Student: An exposed methionine sits on a helix of the target, among leucines and phenylalanines. The target is a RES domain-containing protein from Dyadobacter, or possibly one domain of it.

Target sequence: MELFRISRVEYQDDLTGIGAFRHGGRWNSPGHHMLYTASHRSLAMLEVLVHLNKSVPPPEYVIVVLYVPDSMATSTVPYMIQDWQGEQQWTKDMGDEWAKGKTSLLCRVPSIIVKSEYNFLINPAHENASSIQVVGKEPFEFDLRLFTSPLKK

Starting minibinder, 69 residues: MKLEDFFPEEFRGGAETPEEALFYLALSILRVAPNIEEEAKNFYRLFVELGMPEETARAYIEELREELQ

A model of the two together, with the target as the first chain:
Amino acid sequence: MELFRISRVEYQDDLTGIGAFRHGGRWNSPGHHMLYTASHRSLAMLEVLVHLNKSVPPPEYVIVVLYVPDSMATSTVPYMIQDWQGEQQWTKDMGDEWAKGKTSLLCRVPSIIVKSEYNFLINPAHENASSIQVVGKEPFEFDLRLFTSPLKK
Amino acid sequence: MKLEDFFPEEFRGGAETPEEALFYLALSILRVAPNIEEEAKNFYRLFVELGMPEETARAYIEELREELQ
Repeated sequence: MELFRISRVEYQDDLTGIGAFRHGGRWNSPGHHMLYTASHRSLAMLEVLVHLNKSVPPPEYVIVVLYVPDSMATSTVPYMIQDWQGEQQWTKDMGDEWAKGKTSLLCRVPSIIVKSEYNFLINPAHENASSIQVVGKEPFEFDLRLFTSPLKK
Repeated sequence: MKLEDFFPEEFRGGAETPEEALFYLALSILRVAPNIEEEAKNFYRLFVELGMPEETARAYIEELREELQ
């Protein structure tokens, strides 16, 4: 299957999950390598947008298209608690436990943004992590109309 | 999350509405996507999920196709 990650151009080759290791993420505490991907380019775009500094023009981005063999095991979150979107420690604990267990290369997690869609966590420390292939890099820029006022001052 | 959460007034740039801002965002991806029709279907679902009325979503998807000619 194909998975999508949007990153700044300078980080387009990073498959180590070092950013998540340093800073944590929704599904991991600092100290765990984790690569965050989306099931669609559209979802990946919204994931970037929620973290964008809206006060400055955005940098150049790349859609990194990853291929993961369909034979790779994919875990799911075993249960969902009520209002899990606001329970950040719970989501971090679930991702941390999965990553430490190394039972699968992928974990399918629900999207907080689009309820009918999923994000996929990739464990770079899993023995099958070398099976992930970069099959596309699609450089793009945000449409300038998102950052250009129609009214001149 | 709803459409207004992504496009508060200060983040709309040249867009007058959150819907128009989302349309410009979708254009950014569709210009580089290898399969425009597949990505348009993905964006249609996303538009509706974020609260865009279906008739409005269809009109924007049609405008995306026209602009990408």

Tutor: That is the target's M45, facing the binder's first helix. All the structures and binding changes here are computed by a model, not measured.

Student: Every mutation is in the binder, starting with F6Y and N42S. F6, in a loop, rests on target L49, V50 and I113, while N42, in helix 2, touches target H40.

Tutor: Predicted affinity is essentially unchanged, so the start remains the working design. The tyrosine keeps the same partners, and the serine hydrogen-bonds to target S42.

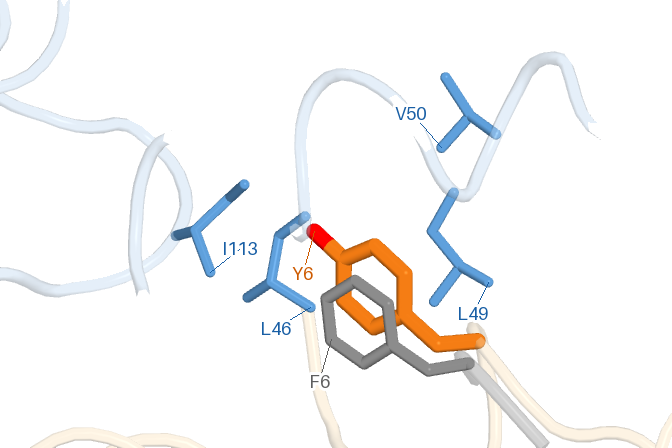
F6Y near target L49, V50 and I113, with the old side chain gray, the new one orange and target residues blue. In every panel, a dashed line is a polar contact in that particular model; the discussion ignores those that don't recur across predictions.

Student: What about F11D, L25E and E39M? F11 touches target K54, L25 lies against target M45, F142 and L146, and E39 forms a salt bridge with target R41.

Tutor: This design scores below the working design. E25 reaches the backbone of target D143, but binder S28 and R31 lose their bonds to that residue, and the R41 bridge goes. A charge among nonpolar side chains may be costly.

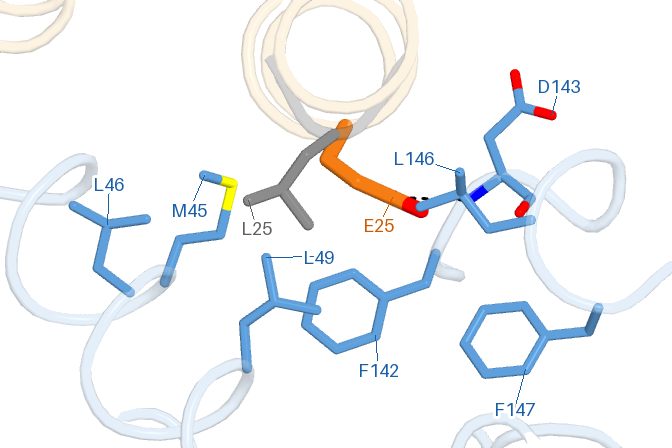
L25E among target M45, F142, D143 and L146.

Student: And N42Y, beside target H40, with E67R, at helix 3's salt bridge to target R145?

Tutor: It scores about level. Y42 still touches H40, while R67 puts a like charge near R145, suggesting that bridge is dispensable here.

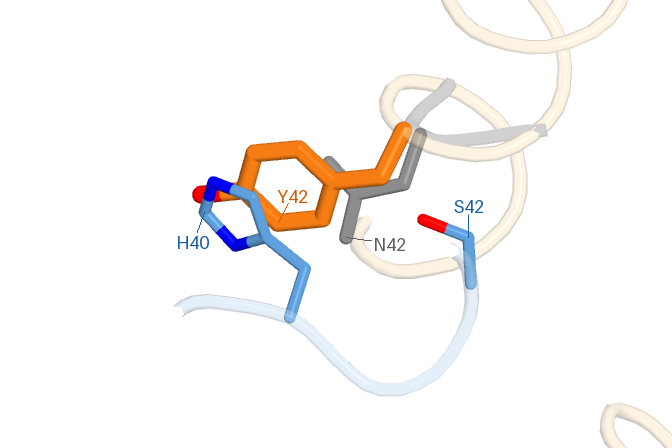
N42Y beside target H40 and S42.

Student: Next are I29R and E39I. I29 contacts target R41, M45, I63 and F140, and E39 pairs with R41.

Tutor: Predicted affinity falls sharply. R29 gains a salt bridge to target E138 but sits near R41, which I39 no longer holds. Repulsion between the arginines may contribute.

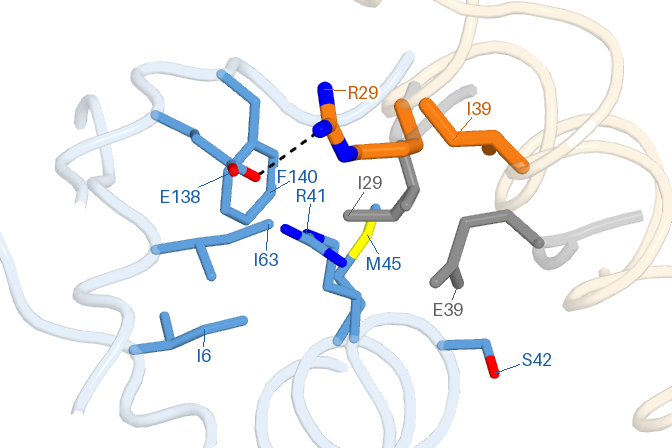
I29R and E39I with target R41, M45, I63, E138 and F140.

Student: How about V32R, R45Y and E67Y? V32 rests on target F140, and the other two pair with target E117 and R145, respectively.

Tutor: Predicted affinity hardly moves. Neither tyrosine makes steady contact, while R32 hydrogen-bonds to the backbone of target P139. Those salt bridges seem expendable, unless new contacts compensate.

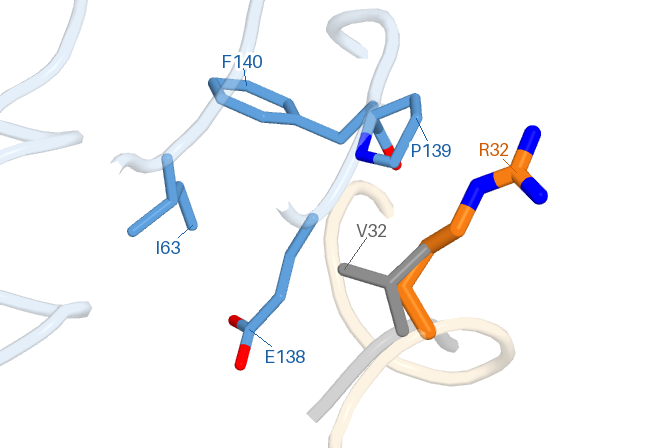
V32R near target E138, P139 and F140.

Student: Consider G14A, L25K and V32T. G14 makes backbone hydrogen bonds to target R145 and T148, L25 sits against target M45, F142 and L146, and V32 against target F140.

Tutor: The set is predicted to impair binding severely, and the model finds no reliable placement for the binder. Lysine may suit the nonpolar patch poorly, or the loop may need glycine's flexibility.

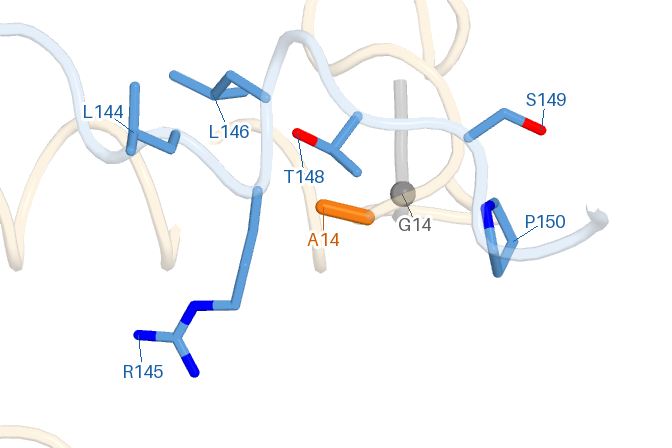
G14A near target R145, L146 and T148, with the variant overlaid on the earlier pose.

Student: What of G13A and I29S? G13 bonds backbone to backbone with target L146, and I29 reaches target R41, M45, I63 and F140.

Tutor: Predicted affinity rises, and this becomes the working design. A13 touches target T148, S29 touches only M45, and binder L25 shifts from target L146 toward target L46. A smaller residue at 29 may let the helix settle differently, though neither mutation is isolated.

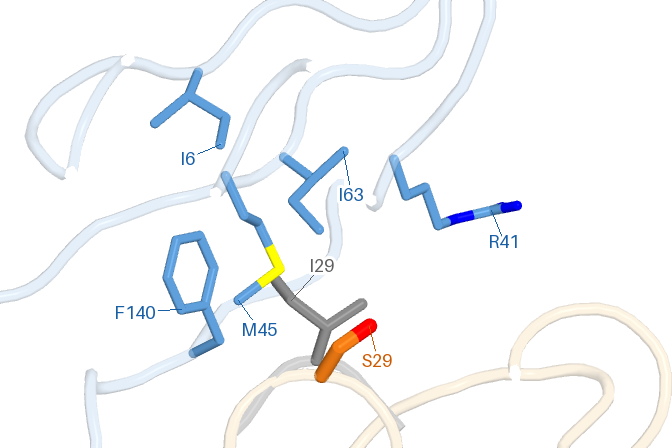
I29S with target R41, M45, I63 and F140.

Student: Then R12Q and F43E? R12 only grazes target T148, and F43 leans on target S42.

Tutor: The design scores far below the working design. Q12 has no lasting contact, and E43 hydrogen-bonds to S42. That bond probably cannot replace a ring that may also support the binder's fold.

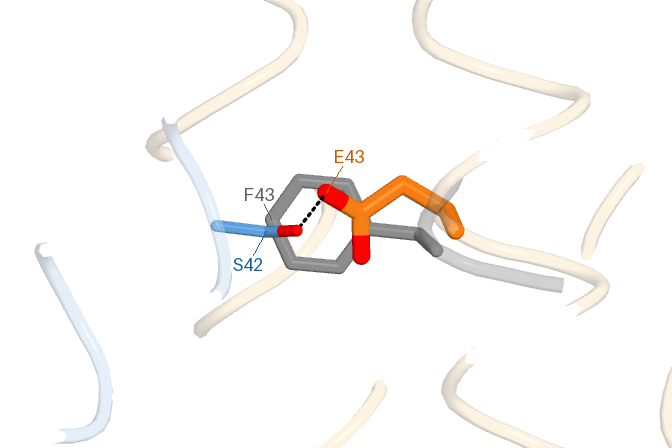
F43E beside target S42.

Student: Take A15M and R31F. A15 has a backbone hydrogen bond to target R145, and R31 pairs with target D143, close to R145.

Tutor: Predicted affinity decreases steeply. M15 touches target L146, but F31 finds no steady partner, and binder V32 leaves target F140. Losing the D143 bridge is a plausible cause.

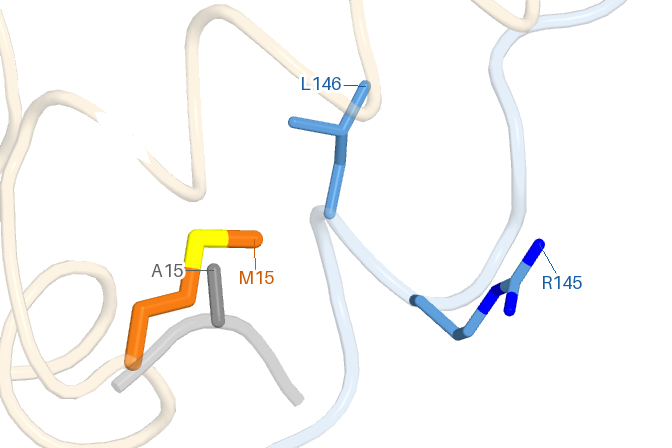
A15M near target R145 and L146.

Student: And S29V, against target M45, with R31H, at that same bridge?

Tutor: Together they are predicted to impair binding. V29 still touches M45, while H31 makes no stable contact. Histidine is shorter and mostly neutral, so it probably cannot stand in for arginine, though valine's bulk could also matter.

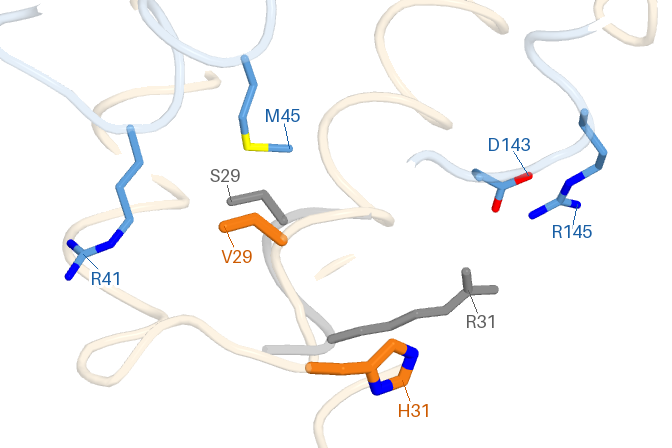
S29V and R31H with target R41, M45, D143 and R145.

Student: What about R12S, E39Q and E49N? R12 brushes target T148, E39 pairs with target R41, and E49 contacts target V114 and S116.

Tutor: Predicted affinity holds steady, so the working design stays. S12 has no regular partner, Q39 still touches R41, and N49 hydrogen-bonds to target S116 and E117. These charges seem optional, which points toward F43E in the earlier R12Q design.

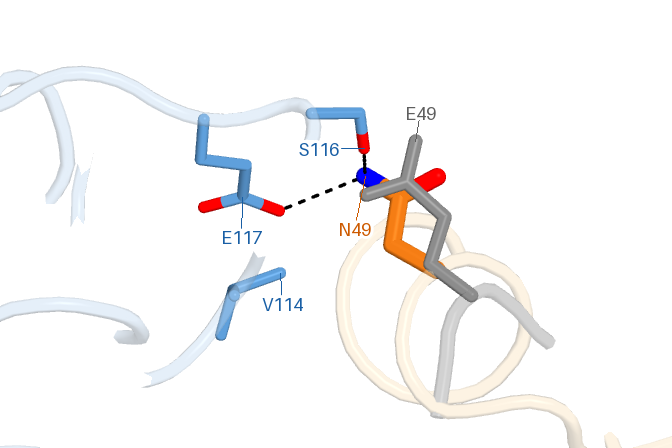
E49N near target V114, S116 and E117.

Student: Now F11E and A13G, which restores glycine. F11 only skims target K54 and T148, and A13 rests on T148.

Tutor: The pair is predicted to improve binding, and both mutations carry forward. E11 forms a salt bridge with K54, while G13 lightly brushes several target residues. The charge pair is a likely reason; the shorter aspartate made no such bridge in its earlier design.

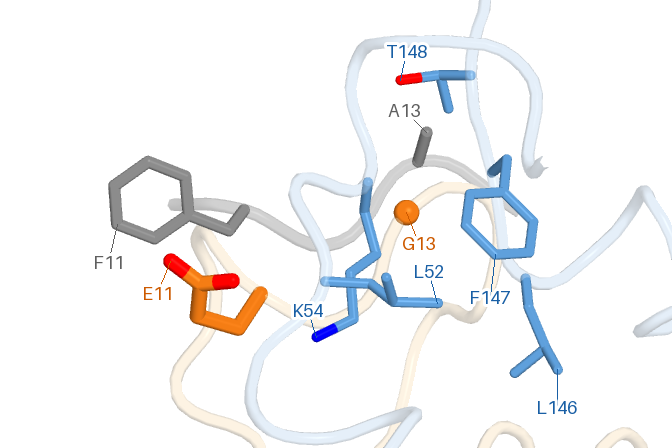
A13G and F11E near target K54, L146 and T148, with the previous binder overlaid on the variant's pose.

Student: How do F6L, L25F and L50F fare? On the target, V50 and I113 meet binder F6; M45, L46, L49 and F142 meet binder L25; and I113 meets binder L50.

Tutor: Predicted affinity increases, making this the working design. L6 moves onto target L46, F25 keeps its partners and adds target S42, and F50 spans target L46, I113 and V114. The three probably cover the nonpolar surface more fully, though the credit cannot be divided.

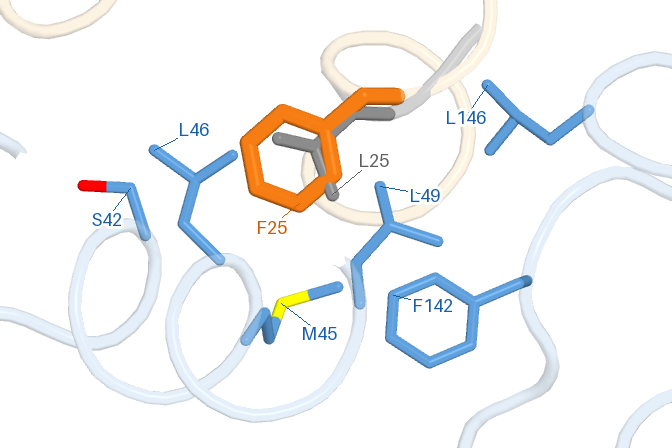
L25F among target S42, M45, L46, L49 and F142.

Student: What about S29E and L46M? S29 touches target M45, and binder L46 touches target V114.

Tutor: Predicted affinity falls a long way, and no dependable bound arrangement emerges. As with arginine, a long charged side chain may fit badly at 29, but the mutation at 46 could contribute.

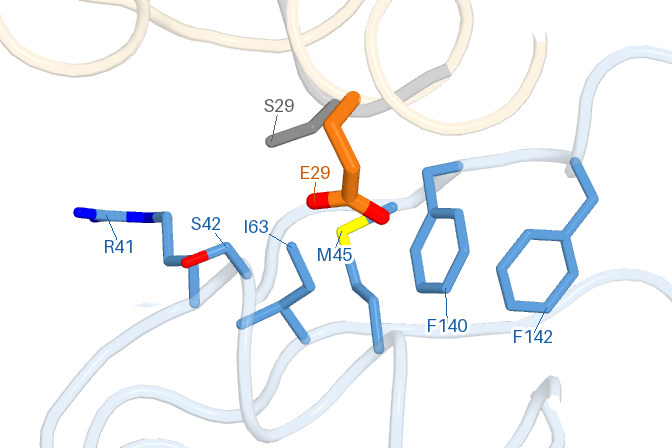
S29E near target R41, M45 and F140, with the variant overlaid on the earlier pose.

Student: And E11P, F25W and R31Q? E11 and R31 pair with target K54 and D143, and F25 covers target S42, M45, L46, L49 and F142.

Tutor: This scores far below the working design. The binder shifts, both bridges vanish, and W25 loses M45 and F142. Tryptophan may be too large, although the missing charges could explain much of the drop.

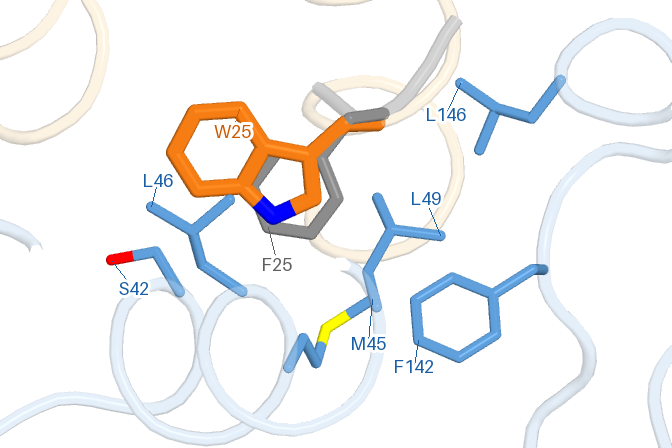
F25W with target S42, M45, L46, L49 and F142.

Student: What of L6F and E67D? L6 rests on target L46, and E67 pairs with target R145.

Tutor: Predicted affinity decreases greatly. F6 returns to target V50 and I113, and D67 makes no steady contact. The contacts don't explain so large a drop, since earlier designs tolerate both F6 and losing that bridge. Perhaps F6 now competes with binder F50 for I113.

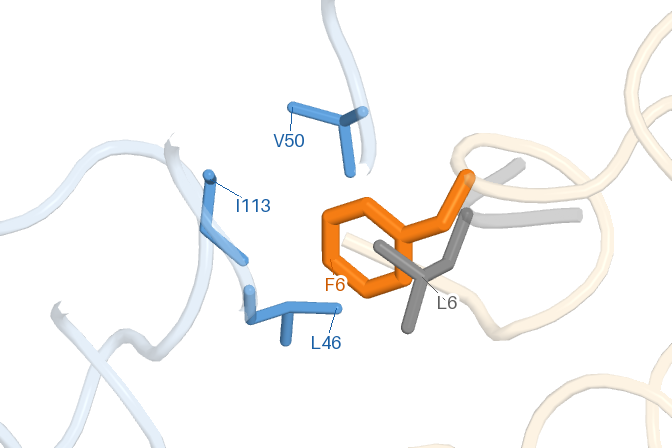
L6F near target L46, V50 and I113.

Student: Which design is best overall?

Tutor: The one carrying F6L, F11E, L25F, I29S and L50F. It scores far above the start, and its predicted interface is confident.

Final sequence: MKLEDLFPEEERGGAETPEEALFYFALSSLRVAPNIEEEAKNFYRLFVEFGMPEETARAYIEELREELQ

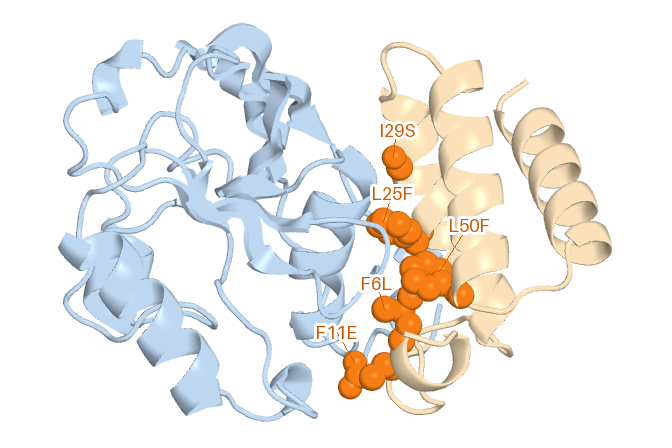
The final complex, with the target pale blue, the binder pale orange and side chains that differ from the start as orange spheres.

Student: So what does this target want from a binder?

Tutor: The predictions favor nonpolar cover for target M45, L46, L49, I113, V114 and F142, supplied by phenylalanines at binder 25 and 50, leucines at 6 and 46, and F7. They favor a small serine at 29 against M45, and keeping F43 against target S42.

Around that core, they favor glutamate at binder 11 for target K54 and arginine at 31 for target D143. Binder Y24, S28 and G14 also hold the target stretch from F142 to L146. The charges at binder 39, 45, 49 and 67 look more negotiable.

The predictions disfavor charge at binder 25, 29 or 43, tryptophan at 25, replacing R31, and possibly phenylalanine at 6 alongside F50. Each of these preferences is inferred from mutations made in combination.